Designing a minibinder against a ParE-like toxin

The site posed a problem of mixed chemistry: nonpolar patches lay among acidic and basic side chains, so a binder had to cover the former without stranding the latter away from water. The target was a ParE-like toxin domain protein from a bacterial type II toxin-antitoxin system, and the binder had 66 residues. All structures and binding changes here were model predictions, not observations.

Target sequence: MSEEQNEKKIEVYQTRRFAKALDKLSEALQAIVEDEIDTIVANPTIGEQKRGDLSFLRVHKFQLNNRLTLLGYSWVEDKLELYLLSVGPHENFYQQQKQHRKADLTLIG

Starting binder: SRNFVERDGNLYFLSKQGIIPVRPPPGDEADADADAAERRLTREEYILLAKEYGDPDAVAAALAEQ

Co-folded model of the target and the binder:
Amino acid sequence: MSEEQNEKKIEVYQTRRFAKALDKLSEALQAIVEDEIDTIVANPTIGEQKRGDLSFLRVHKFQLNNRLTLLGYSWVEDKLELYLLSVGPHENFYQQQKQHRKADLTLIG
Amino acid sequence: SRNFVERDGNLYFLSKQGIIPVRPPPGDEADADADAAERRLTREEYILLAKEYGDPDAVAAALAEQ
């Protein structure tokens, strides 16, 4: 019924840790991550929804500098809200999401 | 950053879908410094976490890094 509302009202939020992670990258690597953000904006369900105590989290995976890189975000479909939470190499990713879980849940509400 | 642009105190993401306002983070960065100082996990430790959350790509990547 209200397909036009979905296209016109997506809101994006960005955590400070996401912004800092992006700022640490060279411009070339930033451009790659920004292309992946654009992919998520075009299709917010593309990332796999996680289970358990991280069920708020979706993870989009891509190669950055020949290294598996994970972008953690949350998509609140009924509000059309996209929360960019974290981006980084796979090795520490889930530890960091567990560590930030309480703050992220408070952010998302 | 090429696609994040600040104008008049507002942040925007320049998407192929249009110009999208990016709101300031409502939470703080209480745990942000932990990323810089935290002990790095061993390969076995992060494999266990990747398995816990059902991420076979991360498991495969960790196994390939021998």

Each design changed the running best, initially the starting binder, and was compared with it.

1. Q to Y at position 17. The predicted interaction with the target was essentially unaffected. In this binder loop, glutamine had rested against target V41 and A42; tyrosine kept A42 and traded V41 for D38, apparently an even exchange. The glutamine stayed.

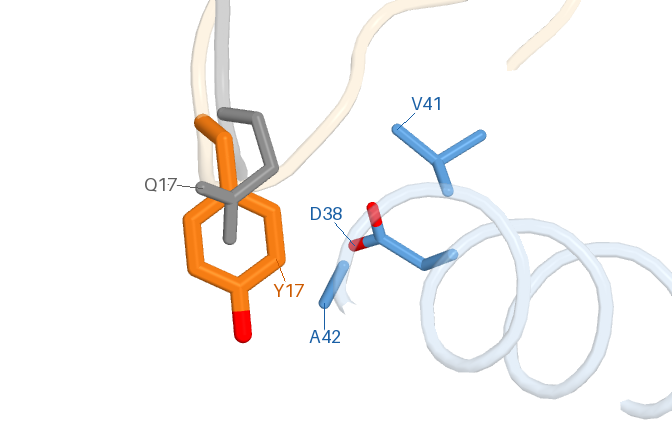
Q to Y at position 17 near target D38, V41 and A42, with the old side chain gray, the new one orange and target residues blue. Only one of the repeated predictions is pictured each time, with dashes for its possible hydrogen bonds; some don't hold up in repeat predictions, and the text doesn't count them.

2. F to Q at position 4. The variant looked, in the model, like a worse binder than the running best and could not be placed reliably. The phenylalanine, on the first strand, had nestled against target L22, E34 and I37. A polar amide was probably a poor cover for that largely nonpolar patch.

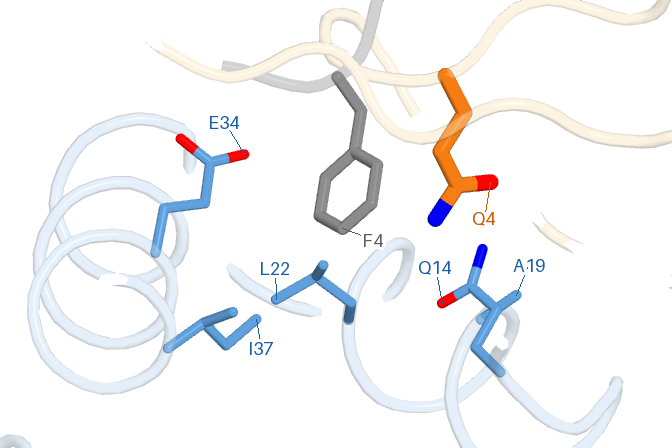
F to Q at position 4, with target L22, E34 and I37.

3. F to H at position 4, L to I at 11, R to N at 23 and E to F at 29. Predicted affinity moved sharply downward, and the pose became uncertain. Besides F4, the binder gave up R23, which had formed a salt bridge with target E11, paired backbones with V12 and leaned on Y13. Either loss could have mattered; binder L11 and E29 had only grazed the target.

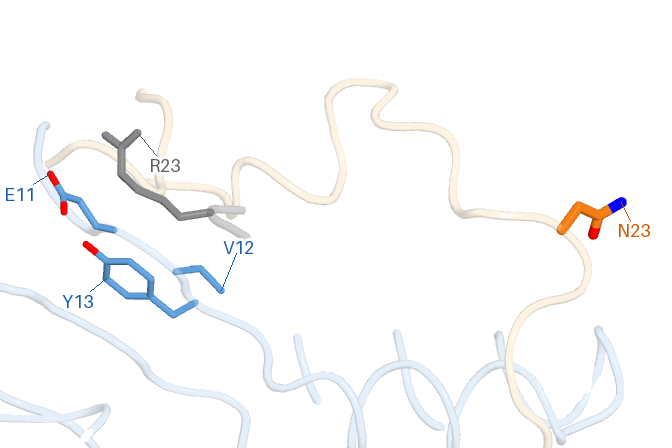
R to N at position 23, overlaid on the earlier pose, with target E11, V12 and Y13.

4. A to H at position 58. Predicted binding dropped steeply, leaving no dependable pose. The alanine, in the third helix, had lightly brushed target L68 and H90. A polar ring may have been too bulky for that space.

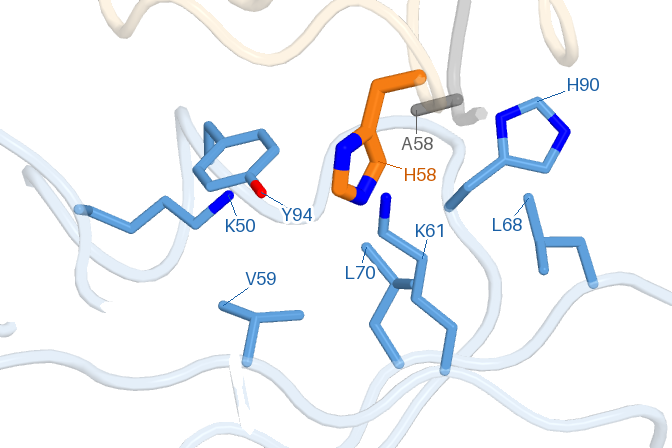
A to H at position 58, with target L68, L70, H90 and Y94.

5. K to L at position 51 and Y to Q at 53. According to the prediction, this variant bound better, and it became the running best. In the second helix, the tyrosine had hydrogen-bonded to target D53 and K98. Glutamine kept contact with target L54 and Y94 but made backbone hydrogen bonds with K50 and R51, while binder E52 gained a salt bridge to K98. The new leucine only skimmed target R51. The slimmer glutamine plausibly suited this loop, though neither change was tested alone.

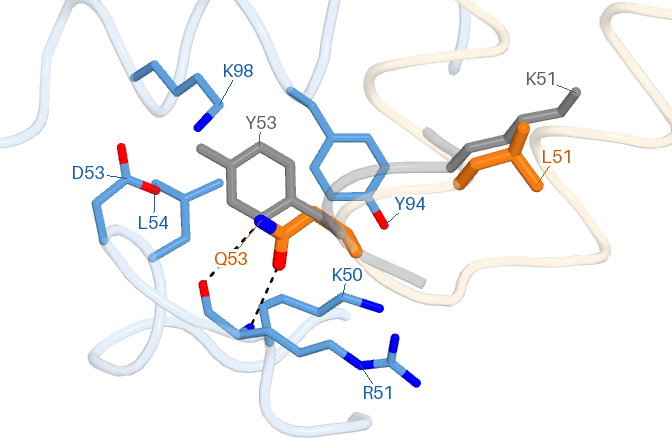
Y to Q at position 53 and K to L at 51, with target K50, R51, D53, L54, Y94 and K98.

6. R to A at position 2, E to Q at 38, L to Q at 41 and Y to E at 46. The modelled interaction suffered. Position 2 kept its backbone hydrogen bond to target E34, but the other three lost their respective contacts with target Q96, Q95 and E91. The pose shifted and binder L49 left target Q95 and K98, suggesting that this whole flank had loosened.

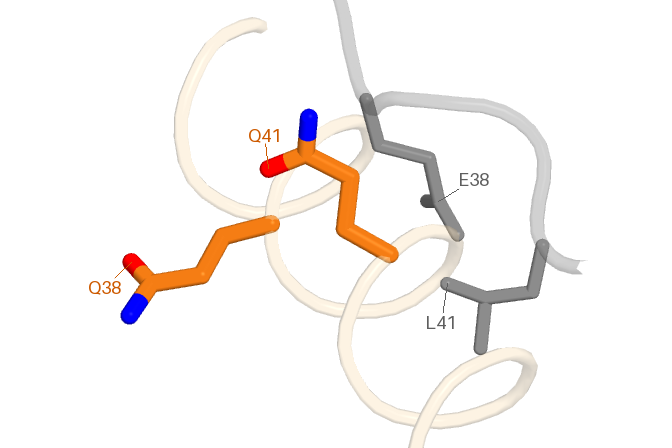
L to Q at position 41 and E to Q at 38, with the old binder overlaid on the new pose.

7. P to I at position 26 and Y to F at 46. The predicted binder looked far worse than the running best and had no trustworthy placement. The loop proline had just reached target Y13 and L107, and the tyrosine had lain against E91. These modest contacts did not explain so large a drop.

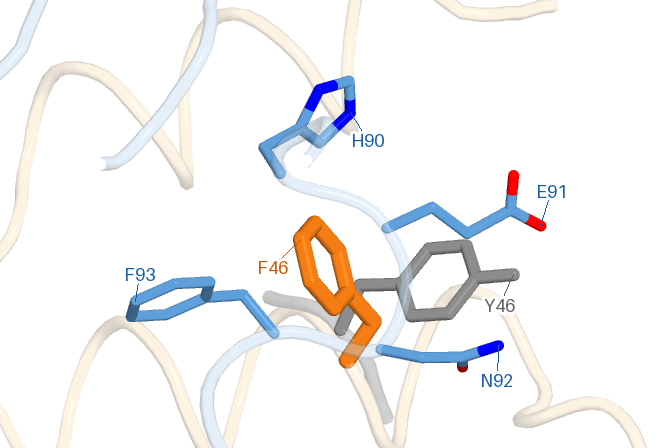
Y to F at position 46, with target H90, E91, N92 and F93.

8. D to W at position 31. Computed affinity moved downward. The aspartate, in the first helix, had sat at the fringe of target R16. Tryptophan found no lasting partner, and binder P25 lost target Y13 and Y83, so the large ring seemed to disturb nearby packing without compensation.

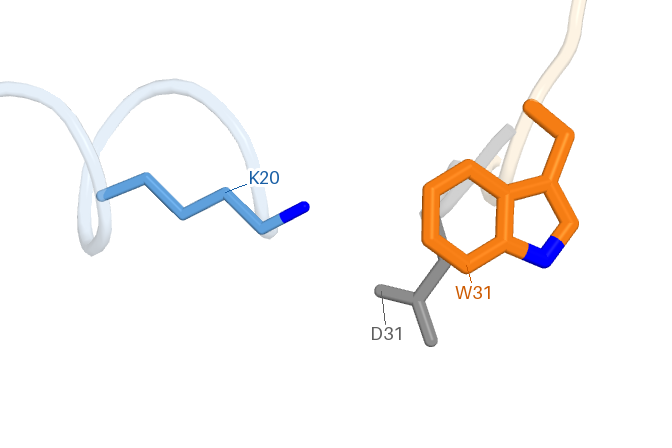
D to W at position 31, with target K20 and the old binder overlaid on the new pose.

9. D to W at position 31 and A to V at 58. Predicted binding dropped. Valine reached target L70 and H90, but tryptophan again lacked a partner, and the binder's N terminus lost backbone hydrogen bonds to target Q30 and E34. Any benefit from valine may have been masked, and neither change was kept.

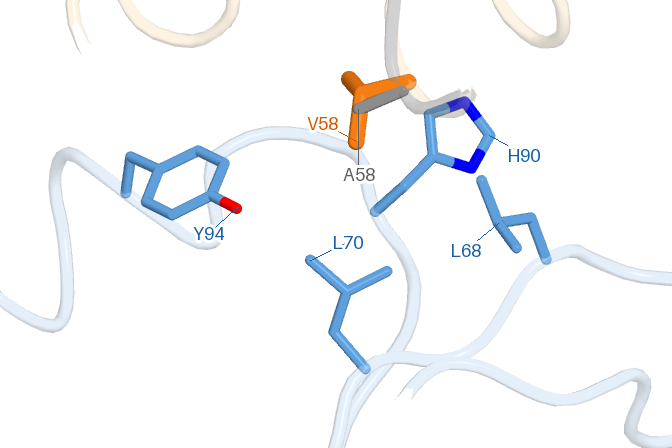
A to V at position 58, with target L68, L70, H90 and Y94.

10. Q to F at position 17, E to Q at 38, Q to Y at 53 and E to Q at 65. The variant was predicted to bind far worse, with its position unresolved. It removed a like-charge pairing with target E91, but also the glutamine that engaged target K50 and R51 and the glutamate that hydrogen-bonded to Q96. No single change could be blamed.

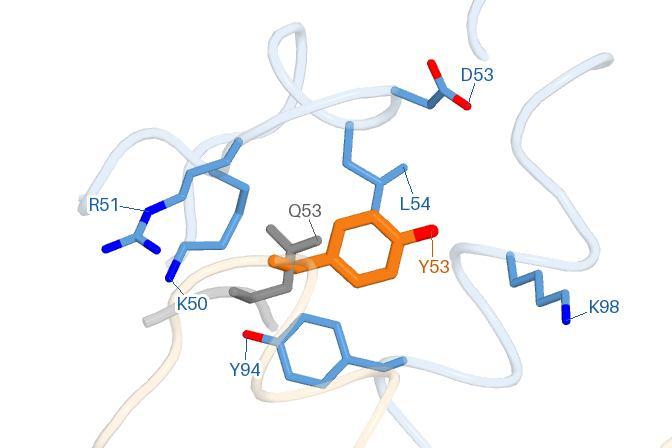
Q to Y at position 53, with target K50, R51, D53, L54, Y94 and K98.

11. K to R at position 16 and Y to E at 46. The predicted interaction suffered. Arginine kept the lysine's contacts with target D38 and added a salt bridge; glutamate stayed against target E91 and hydrogen-bonded to H90. Binder P25 lost target Y83, but the contacts gave no clear explanation. Both changes were set aside.

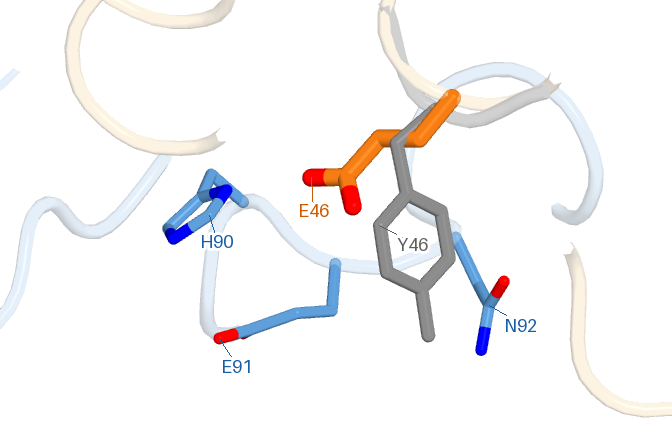
Y to E at position 46, with target H90, E91 and N92.

12. V to L at position 22 and P to N at 24. This looked like a much worse binder in the model, which could not settle on a pose. The valine had sat against target V12 and the proline had skimmed Y13 and Q14. Both flanked binder R23, so its backbone pairing with the target strand may have been disrupted.

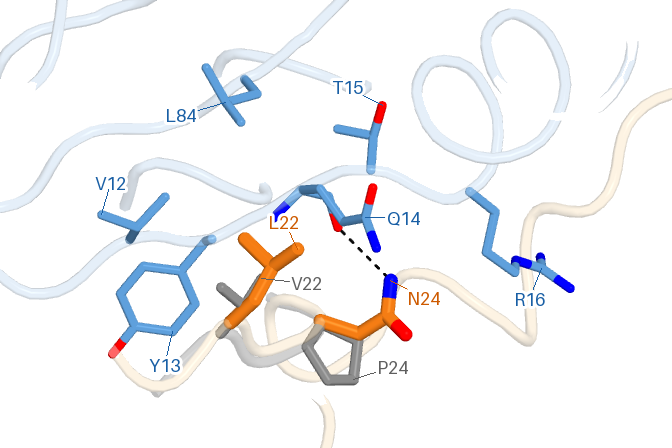
V to L at position 22 and P to N at 24, with target V12, Y13 and Q14.

13. S to V at position 1 and A to R at 61. Expected affinity moved downward. Valine lacked the serine's hydrogen bonds to target Q30 and E34. Arginine reached target E91 but abandoned the alanine's seat against L68 and H90, perhaps being too long for it.

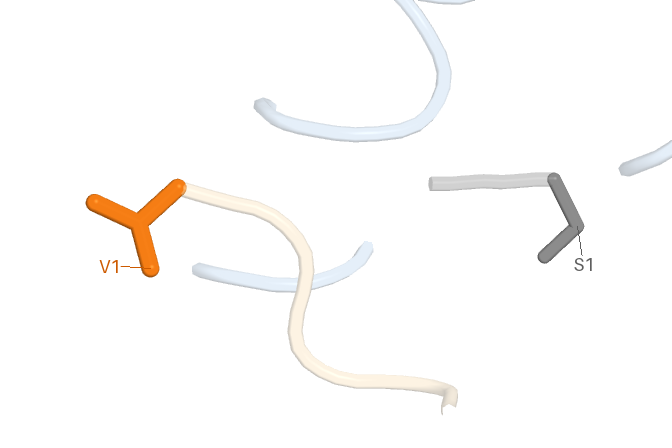
S to V at position 1, with the old binder overlaid on the new pose.

14. F to N at position 13, L to T at 41, A to Q at 62 and E to H at 65. Modelled binding fell steeply, and no reliable complex emerged. Binder F13, on the second strand, had covered target E34, I37 and D38, and L41 had met Q95. Shrinking both to polar residues was a plausible, unisolated cause.

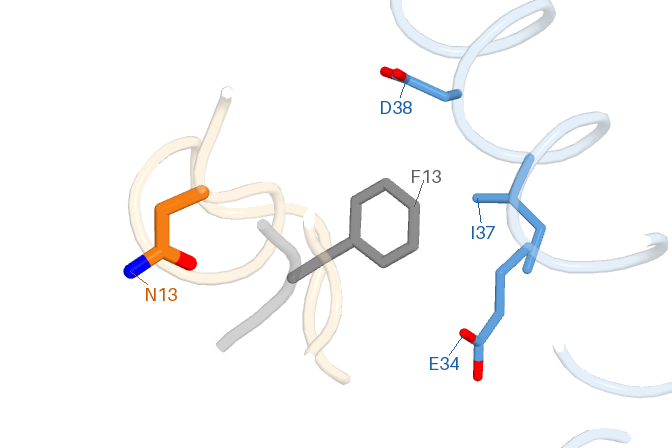
F to N at position 13, overlaid on the earlier pose, with target E34, I37 and D38.

15. Y to W at position 46. According to the prediction, the variant bound far worse, without a credible pose. The tyrosine, in the second helix, had rested against target E91. The broader indole may not have fitted beside that polar loop.

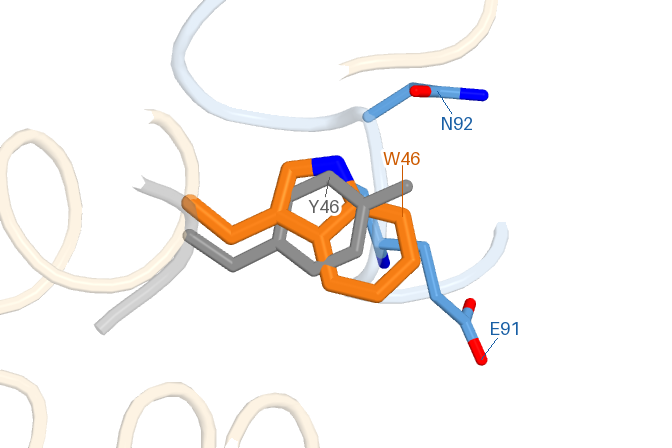
Y to W at position 46, with target E91 and N92.

16. K to R at position 16, P to W at 24, D to W at 31 and Y to E at 46. The predicted interaction benefited, and all four were carried forward. Where proline had made only glancing contact, W24 spread across target Q14, T15, R16 and A19. Binder W31 now met target A103, and binder D28 gained a salt bridge to target R16. Positions 16 and 46 made the same contacts as in design 11. The other three changes had fared worse in earlier designs, which pointed to W24, although it could have depended on them.

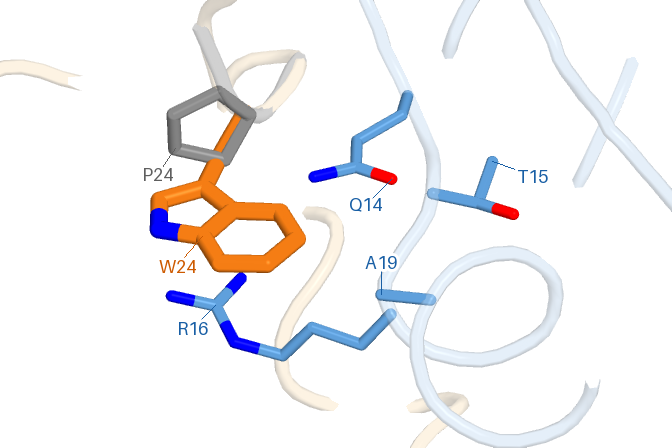
P to W at position 24, with target Q14, T15, R16 and A19.

17. A to V at position 58. The variant looked like a better binder in the prediction and became the running best. Valine turned alanine's marginal contacts into packing against target L70 and H90, and binder L41 gained a backbone hydrogen bond to target N92. A compact nonpolar branch apparently filled space that histidine could not use.

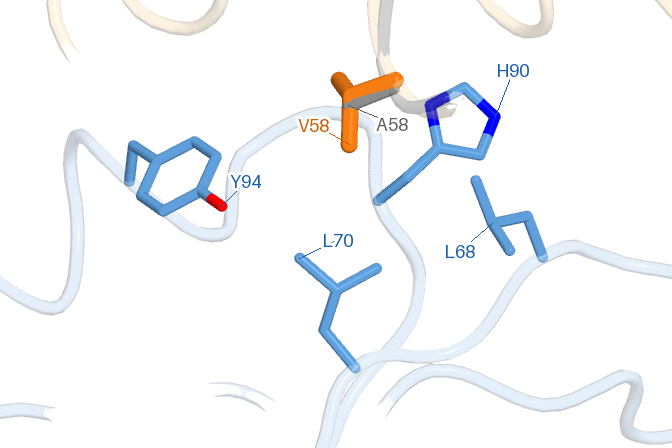
A to V at position 58, with target L68, L70, H90 and Y94.

18. N to E at position 10 and L to Q at 11. Predicted affinity scarcely moved. On the second strand, position 10 stayed clear of the target, while glutamine replaced a faint contact with target Q14 by a hydrogen bond, perhaps little better than one to water. Neither change was kept.

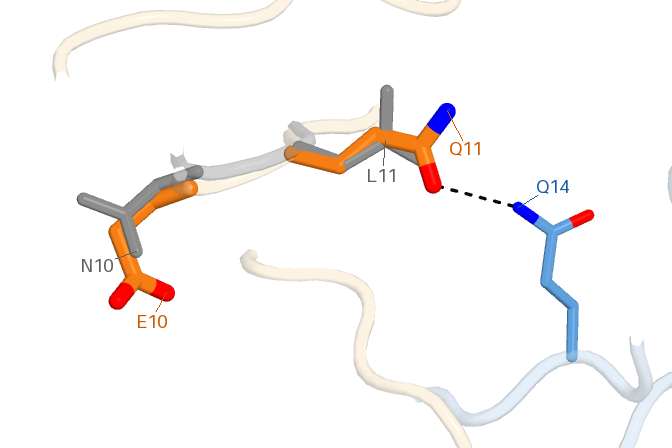
L to Q at position 11 and N to E at 10, with target Q14.

19. Q to L at position 17. Computed binding stayed about level. Leucine kept target V41 but lost A42, which the neighbouring binder R16 picked up. As with tyrosine, the position seemed tolerant, and the glutamine remained.

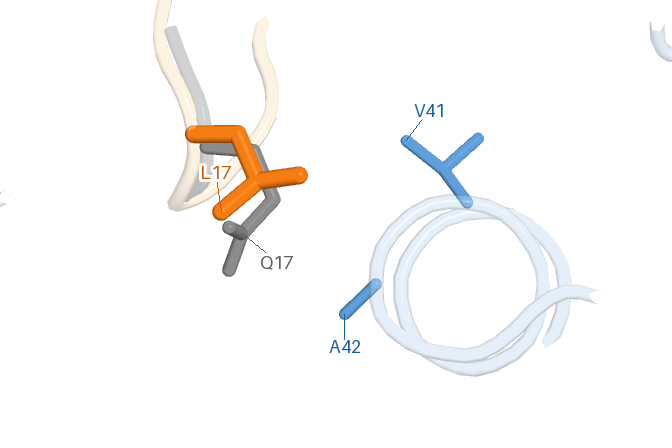
Q to L at position 17, with target V41 and A42.

Design 17 was the best overall, combining the changes from designs 5, 16 and 17. It had a confidently modelled interface and was predicted to bind far better than the start.

Final binder: SRNFVERDGNLYFLSRQGIIPVRWPPGDEAWADADAAERRLTREEEILLALEQGDPDVVAAALAEQ

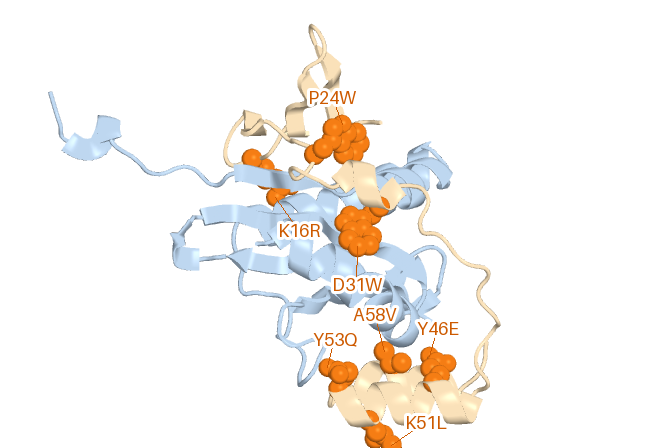
The final complex, with the target pale blue, the binder pale orange and side chains that differ from the start as orange spheres.

The predictions favored aromatic binder residues at 4 and 13 over the patch around target I37, with S1 and S15 hydrogen-bonding to target E34 and D38. They favored keeping V22, R23 and P25 along the target strand from V12 to Q14, and adding W24 beside it. Binder R16, W31 and E46 were favored only as a set with W24. On the other flank, the preferred binder had L41 and L49 against target Q95, Q53 (introduced with L51) at the target's K50–R51 loop, acidic D55 and D57 facing target K61, and small nonpolar V58 and A61 near target L68, L70 and H90. Positions 10, 11 and 17 offered little to gain. The predictions argued against glutamine at 4, histidine at 58, tryptophan at 46, and any large ring left without a target surface to cover.